# Design review: a nanobody against a STAS domain-containing protein

The site on this target, a STAS domain-containing protein from Betaproteobacteria, poses a problem of mixed chemistry. Its largely helical surface sets leucines, prolines and tryptophans beside serines and basic residues. A binder has to cover the nonpolar groups closely without stripping water from polar groups that then find no partner.

All structures and outcomes here are computed, and none rests on a binding measurement.

Target sequence: MYARALFDIIHTSGDQVLQLVLPLQGGADELFASRNTLAVVEDHLLTVAHTLAHLPPVVLLRLPQVDWSGWSALHQALRWKTEPRRDVVWYGVCSLLPATLVLLDKLRVAEPEWFEIQY

Starting nanobody (VHH) sequence: EVQLVESGGGLVQPGGSLTLSCAASGSFIIDNVMAWYRQAPGKKRELVAGILSDGVKFYMDSVKGRFTISRDNAKNSVYLQMNSLRAEDTAVYYCAALETENPSLFYWGQGTLVTVSS

In silico complex, binder last:
Amino acid sequence: MYARALFDIIHTSGDQVLQLVLPLQGGADELFASRNTLAVVEDHLLTVAHTLAHLPPVVLLRLPQVDWSGWSALHQALRWKTEPRRDVVWYGVCSLLPATLVLLDKLRVAEPEWFEIQY
Amino acid sequence: EVQLVESGGGLVQPGGSLTLSCAASGSFIIDNVMAWYRQAPGKKRELVAGILSDGVKFYMDSVKGRFTISRDNAKNSVYLQMNSLRAEDTAVYYCAALETENPSLFYWGQGTLVTVSS
């Protein structure tokens, strides 16, 4: 599998999170009151966190500005369904995921060769 | 828990050589990806060289042919041999470890200053 395929999974699931949350006028309170929407958002965030962890090491080393400790905390909270997890999930939606997608896009544009490696 | 301690920085003339060392504590360095980064004044931290868990080495173009990364698993240490140093190599150099078992976590050392000046 090529790193490009992993990148595409991250963007697809990441964009779904942003599309689901964007219309929520009540912000965090509305998201966490919306059980079905929250479950879908959390499933996509878990997919992103899992896929990020499987990027080839040479790609990961080019992304030191990503908040990796934030992704680790979010990944564990979602994987083990830790309660309460509202603050870490909301940080994931509003800050962690958007910032990570920007950094991934910049790297893909600037250094596309890393995304063609087979692993 | 990982602790990384860099040493070996200092003042060196252009064209000179310097060896940086990074001592790691804990049991996981054998499985870790290790790397050197540097940060010049007013600039962002940039990757310099890395060594993968299987021993494969890679270098950024700016240092290729001049720098060599190596690892001594018995001493739990990583080294950066820097030759043919230039003024643009002046930076704080950071050792980093990437934990591959947990979602891609970076562990950073405190940094060691390298100044290349005549």

Residues are numbered sequentially along each chain, with no antibody numbering scheme. Every edit is made in the binder, and each trial is built on the running best and compared with it.

## 1. Ser104→Lys

With the starting design as the baseline, Ser104→Lys lowers predicted affinity for the target. Ser104, in CDR3, lies against target Trp68, while the lysine variant has no reliably modelled position on the target. A long, charged side chain plausibly sits poorly in these mostly nonpolar surroundings. The edit is dropped.

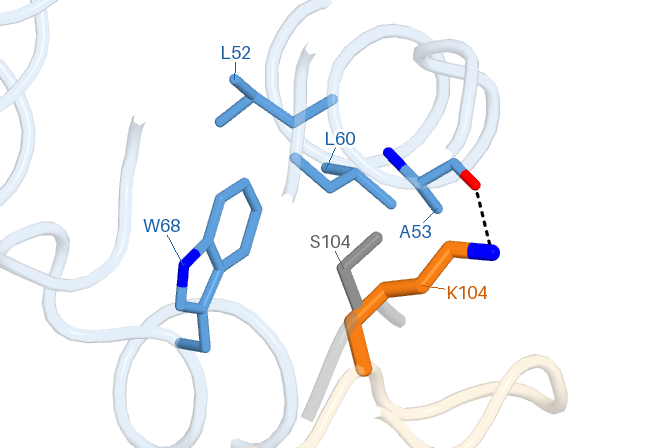
Ser104→Lys near target Leu52, Ala53, Leu60 and Trp68, with the old side chain in gray, the new one in orange and target residues in blue. In every panel, a dashed line is a polar contact in that particular model; the text goes by what most predictions agree on, which may be fewer bonds.

## 2. Phe106→Ile

For Phe106→Ile, the predicted outcome is a large loss of affinity. Phe106, also in CDR3, spreads its ring across target Leu60, Leu61, Pro64 and Trp68. The variant yields no trustworthy complex, so its contacts are unknown. Isoleucine is smaller and branches next to the backbone, and it probably cannot cover the same patch. Phe106 stays.

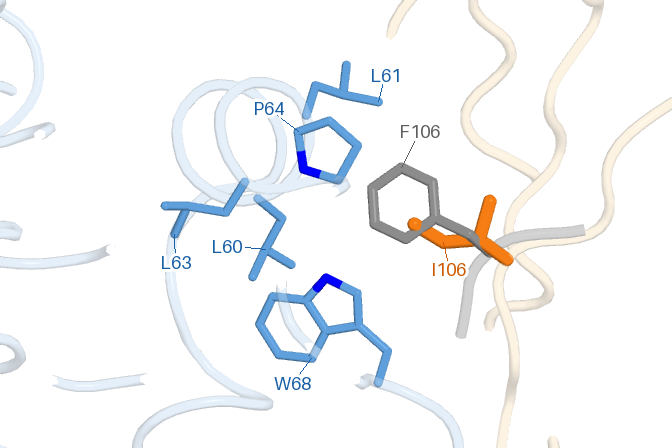
Phe106→Ile, laid onto the earlier design's pose, with target Leu60, Leu61, Pro64 and Trp68.

## 3. Leu52→Tyr

There is reason to expect that Leu52→Tyr makes binding weaker. The binder's Leu52, in CDR2, only grazes target Pro57. An aromatic ring can in principle stack on a proline, but this variant cannot be placed with confidence, and so light an original contact does not explain the loss. Leucine is retained.

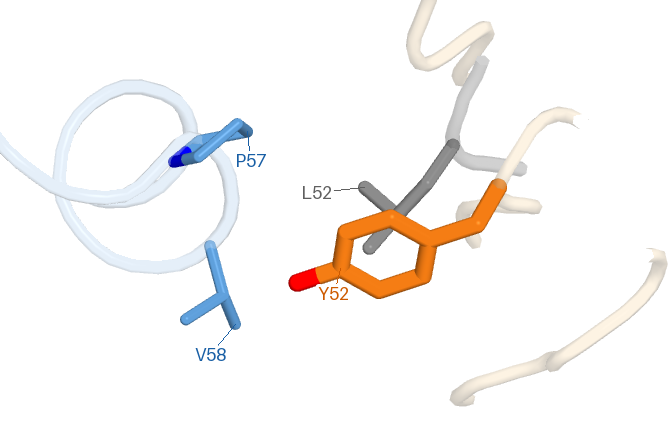
Leu52→Tyr beside target Pro57 and Val58.

## 4. Phe106→Trp

With Phe106→Trp, the modelled complex seems more loosely bound. The phenyl ring's fit against target Leu60, Leu61, Pro64 and Trp68 gives way to an uncertain arrangement. Tryptophan costs less than isoleucine, but aromatic character alone is evidently not enough, and the indole may be too large for the space. The edit is set aside.

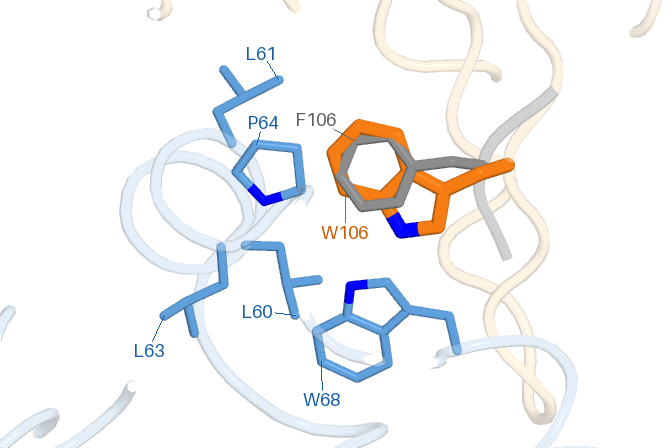
Phe106→Trp among target Leu60, Leu61, Leu63, Pro64 and Trp68.

## 5. Phe106→Leu

Relative to the running best, Phe106→Leu lowers computed affinity. No dependable model shows whether leucine reaches the target patch between Leu60 and Trp68. With isoleucine, tryptophan and leucine all falling short, the likely requirement is the particular size and flat shape of a phenyl ring. Phe106 remains.

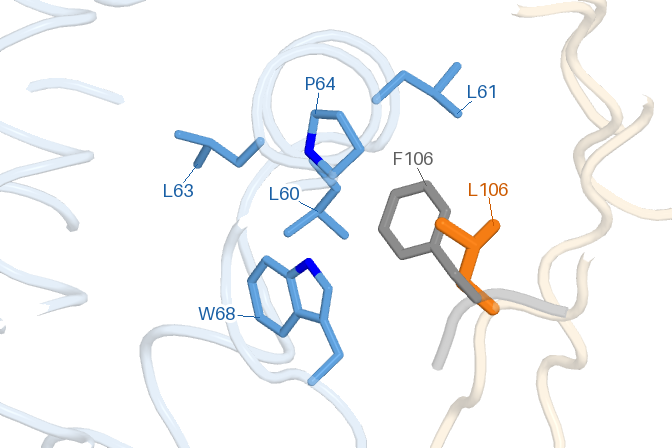
Phe106→Leu, superimposed on the earlier design's pose, with target Leu60, Leu61, Pro64 and Trp68.

## 6. Leu98→Met

The predicted result of Leu98→Met is a loss of affinity. Leu98, in CDR3, nestles against target Leu60 and Leu61, and the methionine variant's placement is unresolved. Methionine is similar in bulk but unbranched and more flexible, so it may mesh less well with the target's leucines. Leu98 is kept.

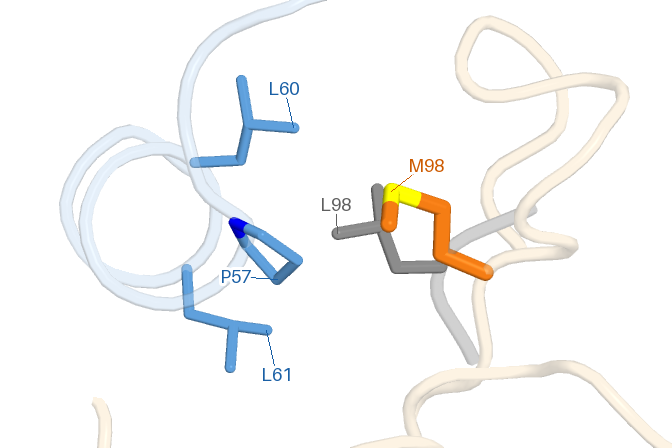
Leu98→Met, overlaid on the earlier design's pose, with target Pro57, Leu60 and Leu61.

## 7. Ala35→Trp

Ala35→Trp is expected to make binding much weaker. The methyl group of Ala35, in CDR1, meets target Leu61, which binder Val33, Leu47, Phe58, Leu98 and Phe106 also surround. No convincing complex emerges with tryptophan, which most likely takes up the room that target Leu61 needs. Alanine stays.

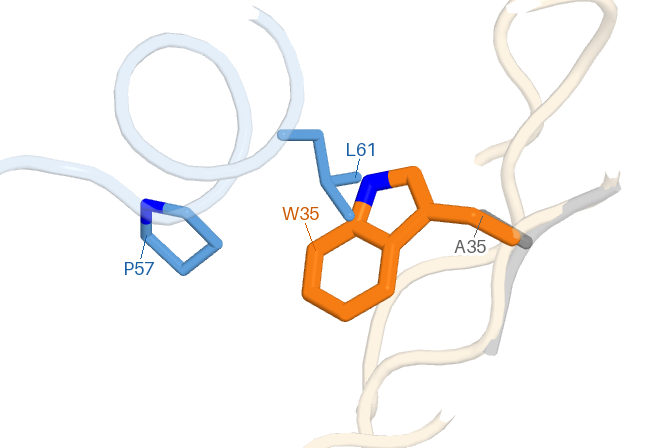
Ala35→Trp, laid onto the earlier design's pose, with target Pro57 and Leu61.

## 8. Leu52→His

With Leu52→His, the complex is predicted to be more loosely bound. Leucine's glancing contact with target Pro57 is replaced by no well-defined interface. Both rings tried at this binder position fare worse, which hints at a preference for an aliphatic side chain, though the contacts do not show why. The starting design is still the running best.

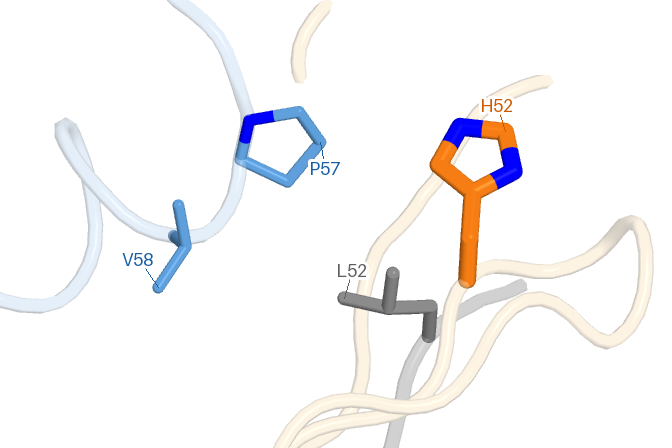
Leu52→His beside target Pro57 and Val58.

## 9. Ser104→Pro

Against the running best, Ser104→Pro greatly raises predicted affinity. Where serine meets only target Trp68, proline keeps that contact and adds target Ala53 and Leu60. Its ring offers compact nonpolar surface and restricts the backbone, so it may both fill this spot and hold CDR3 in a suitable shape.

Elsewhere, binder framework Lys44 comes close to target Lys106, a potentially repulsive pairing that does not cancel the gain. Pro104 is carried forward.

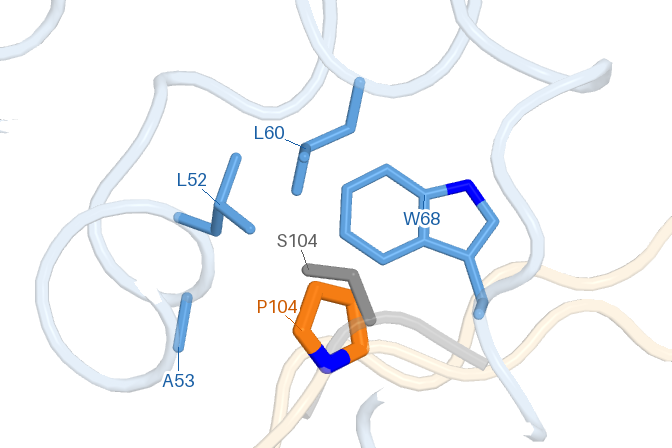
Ser104→Pro with target Leu52, Ala53, Leu60 and Trp68.

## 10. Pro104→Leu

For Pro104→Leu, the prediction is a loss of affinity. Leucine still reaches target Ala53, Leu60 and Trp68, and it adds a backbone hydrogen bond to target Ser72. However, binder Leu98 loses target Leu61 and binder Phe106 loses target Pro64, while binder Lys44 moves away from target Lys106.

A new hydrogen bond and the separation of like charges apparently do not repay the disturbed packing. This supports the idea that proline helps to position the rest of the loop, and Pro104 stays.

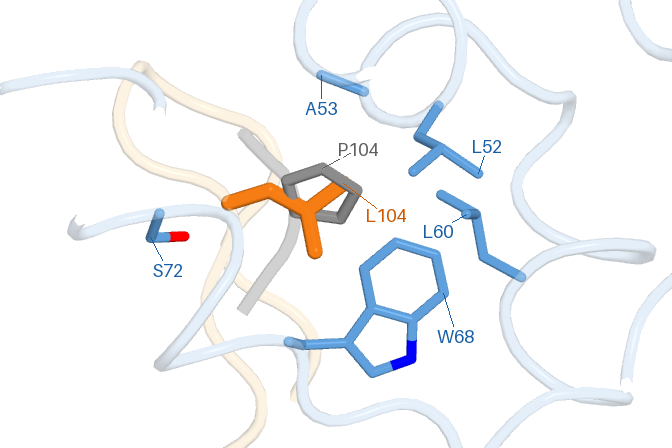
Pro104→Leu with target Ala53, Leu60, Trp68 and Ser72.

## 11. Phe58→Ile and Phe106→Glu

There is reason to expect that Phe58→Ile and Phe106→Glu together make binding much weaker. In the running best, Phe58 of CDR2 rests on target Val58 and Leu61, and Phe106 on target Leu61, Pro64 and Trp68. The double variant has no credible bound geometry. A carboxylate on that nonpolar patch is a reasonable suspect, given the earlier edits to Phe106, but this trial cannot apportion the loss. Neither edit is kept.

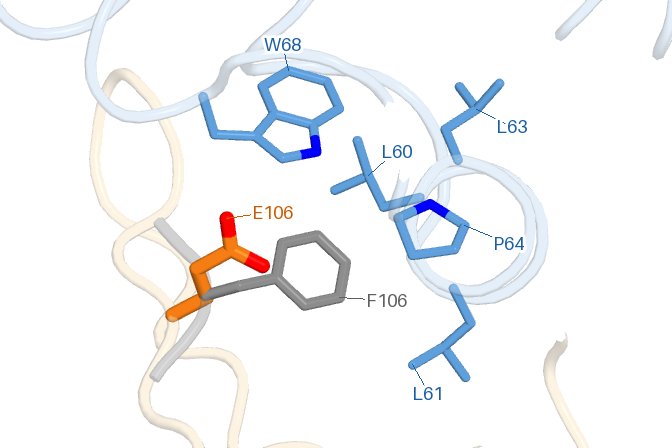
Phe106→Glu among target Leu60, Leu61, Pro64 and Trp68.

## 12. Phe58→Asp

With Phe58→Asp, the modelled complex seems more tightly bound. The binder gives up the ring's packing on target Val58 and Leu61 and forms a salt bridge with target Arg62. Binder Ala35 and Phe106 also lose touch with target Leu61, as does binder Met60 with target Arg62.

The charge pair appears to be worth more than the packing surrendered. A position that touches nonpolar residues can still be better used by a charged side chain when an opposite charge is within reach. Asp58 joins the running best.

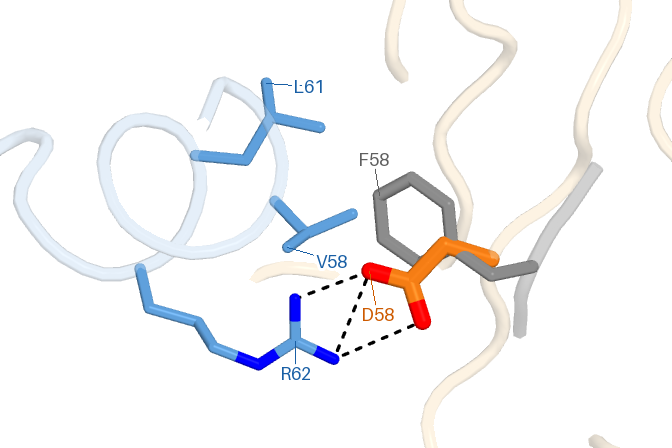
Phe58→Asp with target Val58, Leu61 and Arg62.

## 13. Asp58→Glu and Pro104→Met

Compared with the running best, the pair Asp58→Glu and Pro104→Met lowers predicted affinity. Glutamate keeps the negative charge but lies against target Val58 and no longer bridges to Arg62, perhaps because its extra methylene misplaces the carboxylate. Methionine retains target Ala53 and Trp68, loses Leu60, and lacks proline's rigidity. Either change could account for the result, and both are dropped.

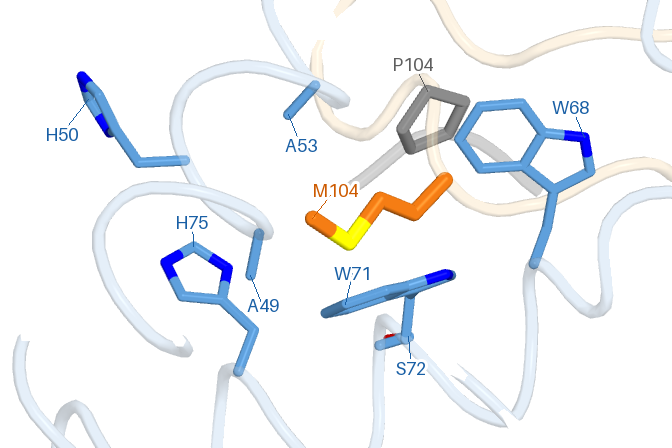
Pro104→Met with target Ala49, Ala53, Trp68, Trp71 and Ser72.

## 14. Asn32→Met and Pro103→Phe

For Asn32→Met with Pro103→Phe, the predicted outcome is a gain of affinity. Binder position 32, in CDR1, makes no persistent target contact as either residue. In CDR3, Pro103 touches target Trp71, Ser72 and His75, and phenylalanine keeps these while extending to Ala49, Ala53 and Trp68. Binder Leu52 also settles against target Pro57.

The broader ring, spanning small alanines and aromatic side chains, offers a plausible explanation. Neither edit is tried alone, however, so an indirect contribution from Met32 remains possible. Both are carried forward.

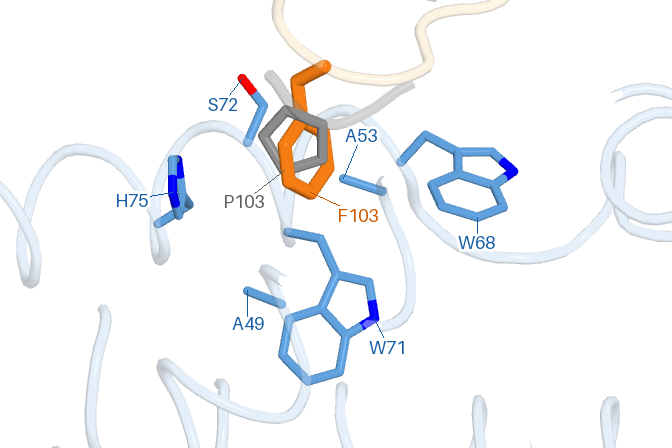
Pro103→Phe with target Ala49, Ala53, Trp68, Trp71, Ser72 and His75.

## 15. Val33→Thr

Val33→Thr is expected to make binding neither appreciably stronger nor weaker. Threonine has nearly the shape of valine and preserves this CDR1 position's contact with target Leu61, which suggests that a hydroxyl is tolerated here. Binder Ala35 and Phe106 regain contact with that leucine, with no clear benefit. The running best keeps Val33.

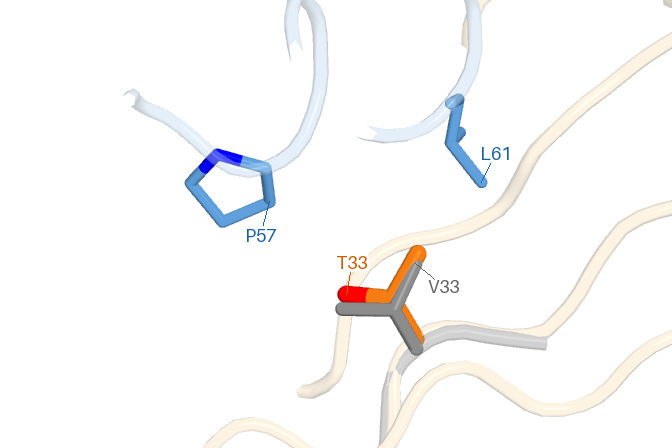
Val33→Thr beside target Pro57 and Leu61.

## 16. Leu98→Asn and Leu105→Val

With Leu98→Asn and Leu105→Val, the computed complex seems far more loosely bound. Leu98 packs against target Leu60 and Leu61, whereas asparagine merely brushes Leu60. Leu105 leans on target Trp68, whereas the shorter valine only skims Trp68, Ser69 and Ser72.

Binder Phe106 recovers its contact with target Leu61, but that apparently cannot make up for the thinner nonpolar packing in CDR3. Each edit's share of the loss is unknown, and both leucines stay.

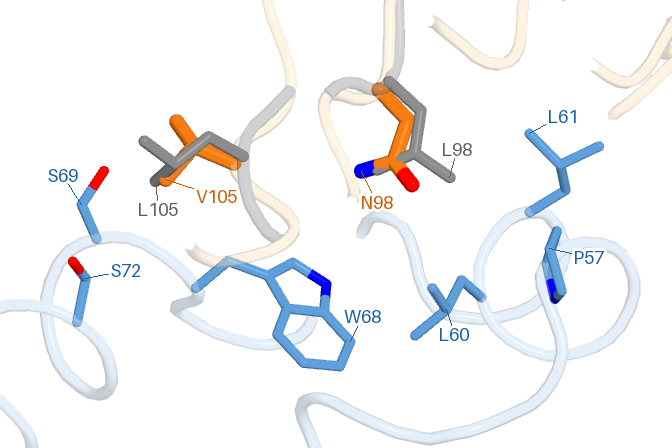
Leu98→Asn and Leu105→Val with target Leu60, Leu61, Trp68, Ser69 and Ser72.

## 17. Lys57→Thr

Lys57→Thr keeps predicted affinity at about the level of the running best. Neither side chain at this CDR2 position engages the target consistently, although the next residue, Asp58, does. That probably explains why removing the charge matters so little. The edit is not adopted.

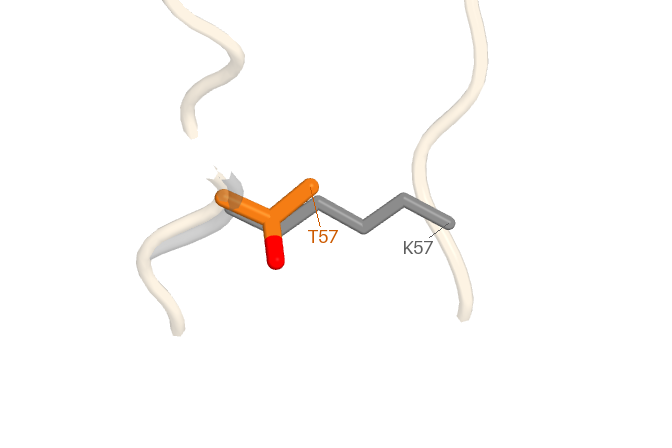
Lys57→Thr, with no target residue close enough to be drawn.

## 18. Pro104→Asp

The predicted consequence of Pro104→Asp is a large loss of affinity. Proline's packing on target Ala53, Leu60 and Trp68 disappears, leaving aspartate in faint contact with target Ser72. Unlike binder Asp58, this carboxylate finds no basic partner, and it presumably resists burial on a nonpolar surface. Pro104 is retained.

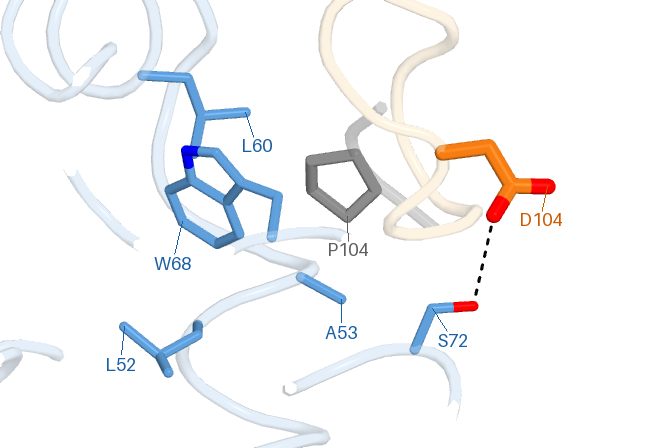
Pro104→Asp with target Ala53, Leu60, Trp68 and Ser72.

## The best design

The best design overall comes from trial 14 and carries Asn32→Met, Phe58→Asp, Pro103→Phe and Ser104→Pro. It is predicted to bind far better than the starting nanobody, and its interface is modelled with confidence.

Final sequence: EVQLVESGGGLVQPGGSLTLSCAASGSFIIDMVMAWYRQAPGKKRELVAGILSDGVKDYMDSVKGRFTISRDNAKNSVYLQMNSLRAEDTAVYYCAALETENFPLFYWGQGTLVTVSS

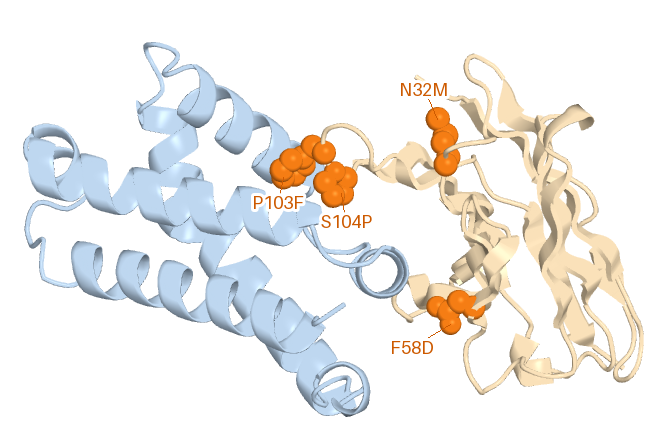
The whole final complex, with the target in pale blue, the binder in pale orange and the side chains that differ from the start as orange spheres.

## What this target wants from a binder

The predictions favor a closely fitted, nonpolar CDR3, with binder residues 103 to 106 gathered around target Trp68. Proline is the best residue tried at 104, where it also reaches target Ala53 and Leu60. Phenylalanine is the best tried at 106, against target Pro64 and Trp68. A broad aromatic ring at 103 and leucine at 105 also appear favorable, although both conclusions come from paired edits.

Target Leu61 is the other focus. Binder Val33, Leu47 and Leu98 pack around it, and Tyr37 hydrogen-bonds to its backbone while joining Trp108 against target Pro64. The framework residues among these are untested. The models prefer leucine to methionine at binder position 98, and leucine to tyrosine or histidine at 52, which ends up against target Pro57 and Val58. At binder position 58 they favor aspartate, paired with target Arg62. Threonine is tolerated at 33 and 57, and the effect of binder Lys44 lying near target Lys106 remains open.

The predictions argue against charge at binder position 104, great bulk at 35, any tested replacement of Phe106, and trading both Leu98 and Leu105 for smaller or more polar residues. They favor matching the shape of the nonpolar patches and placing a charge where the target offers an opposite one.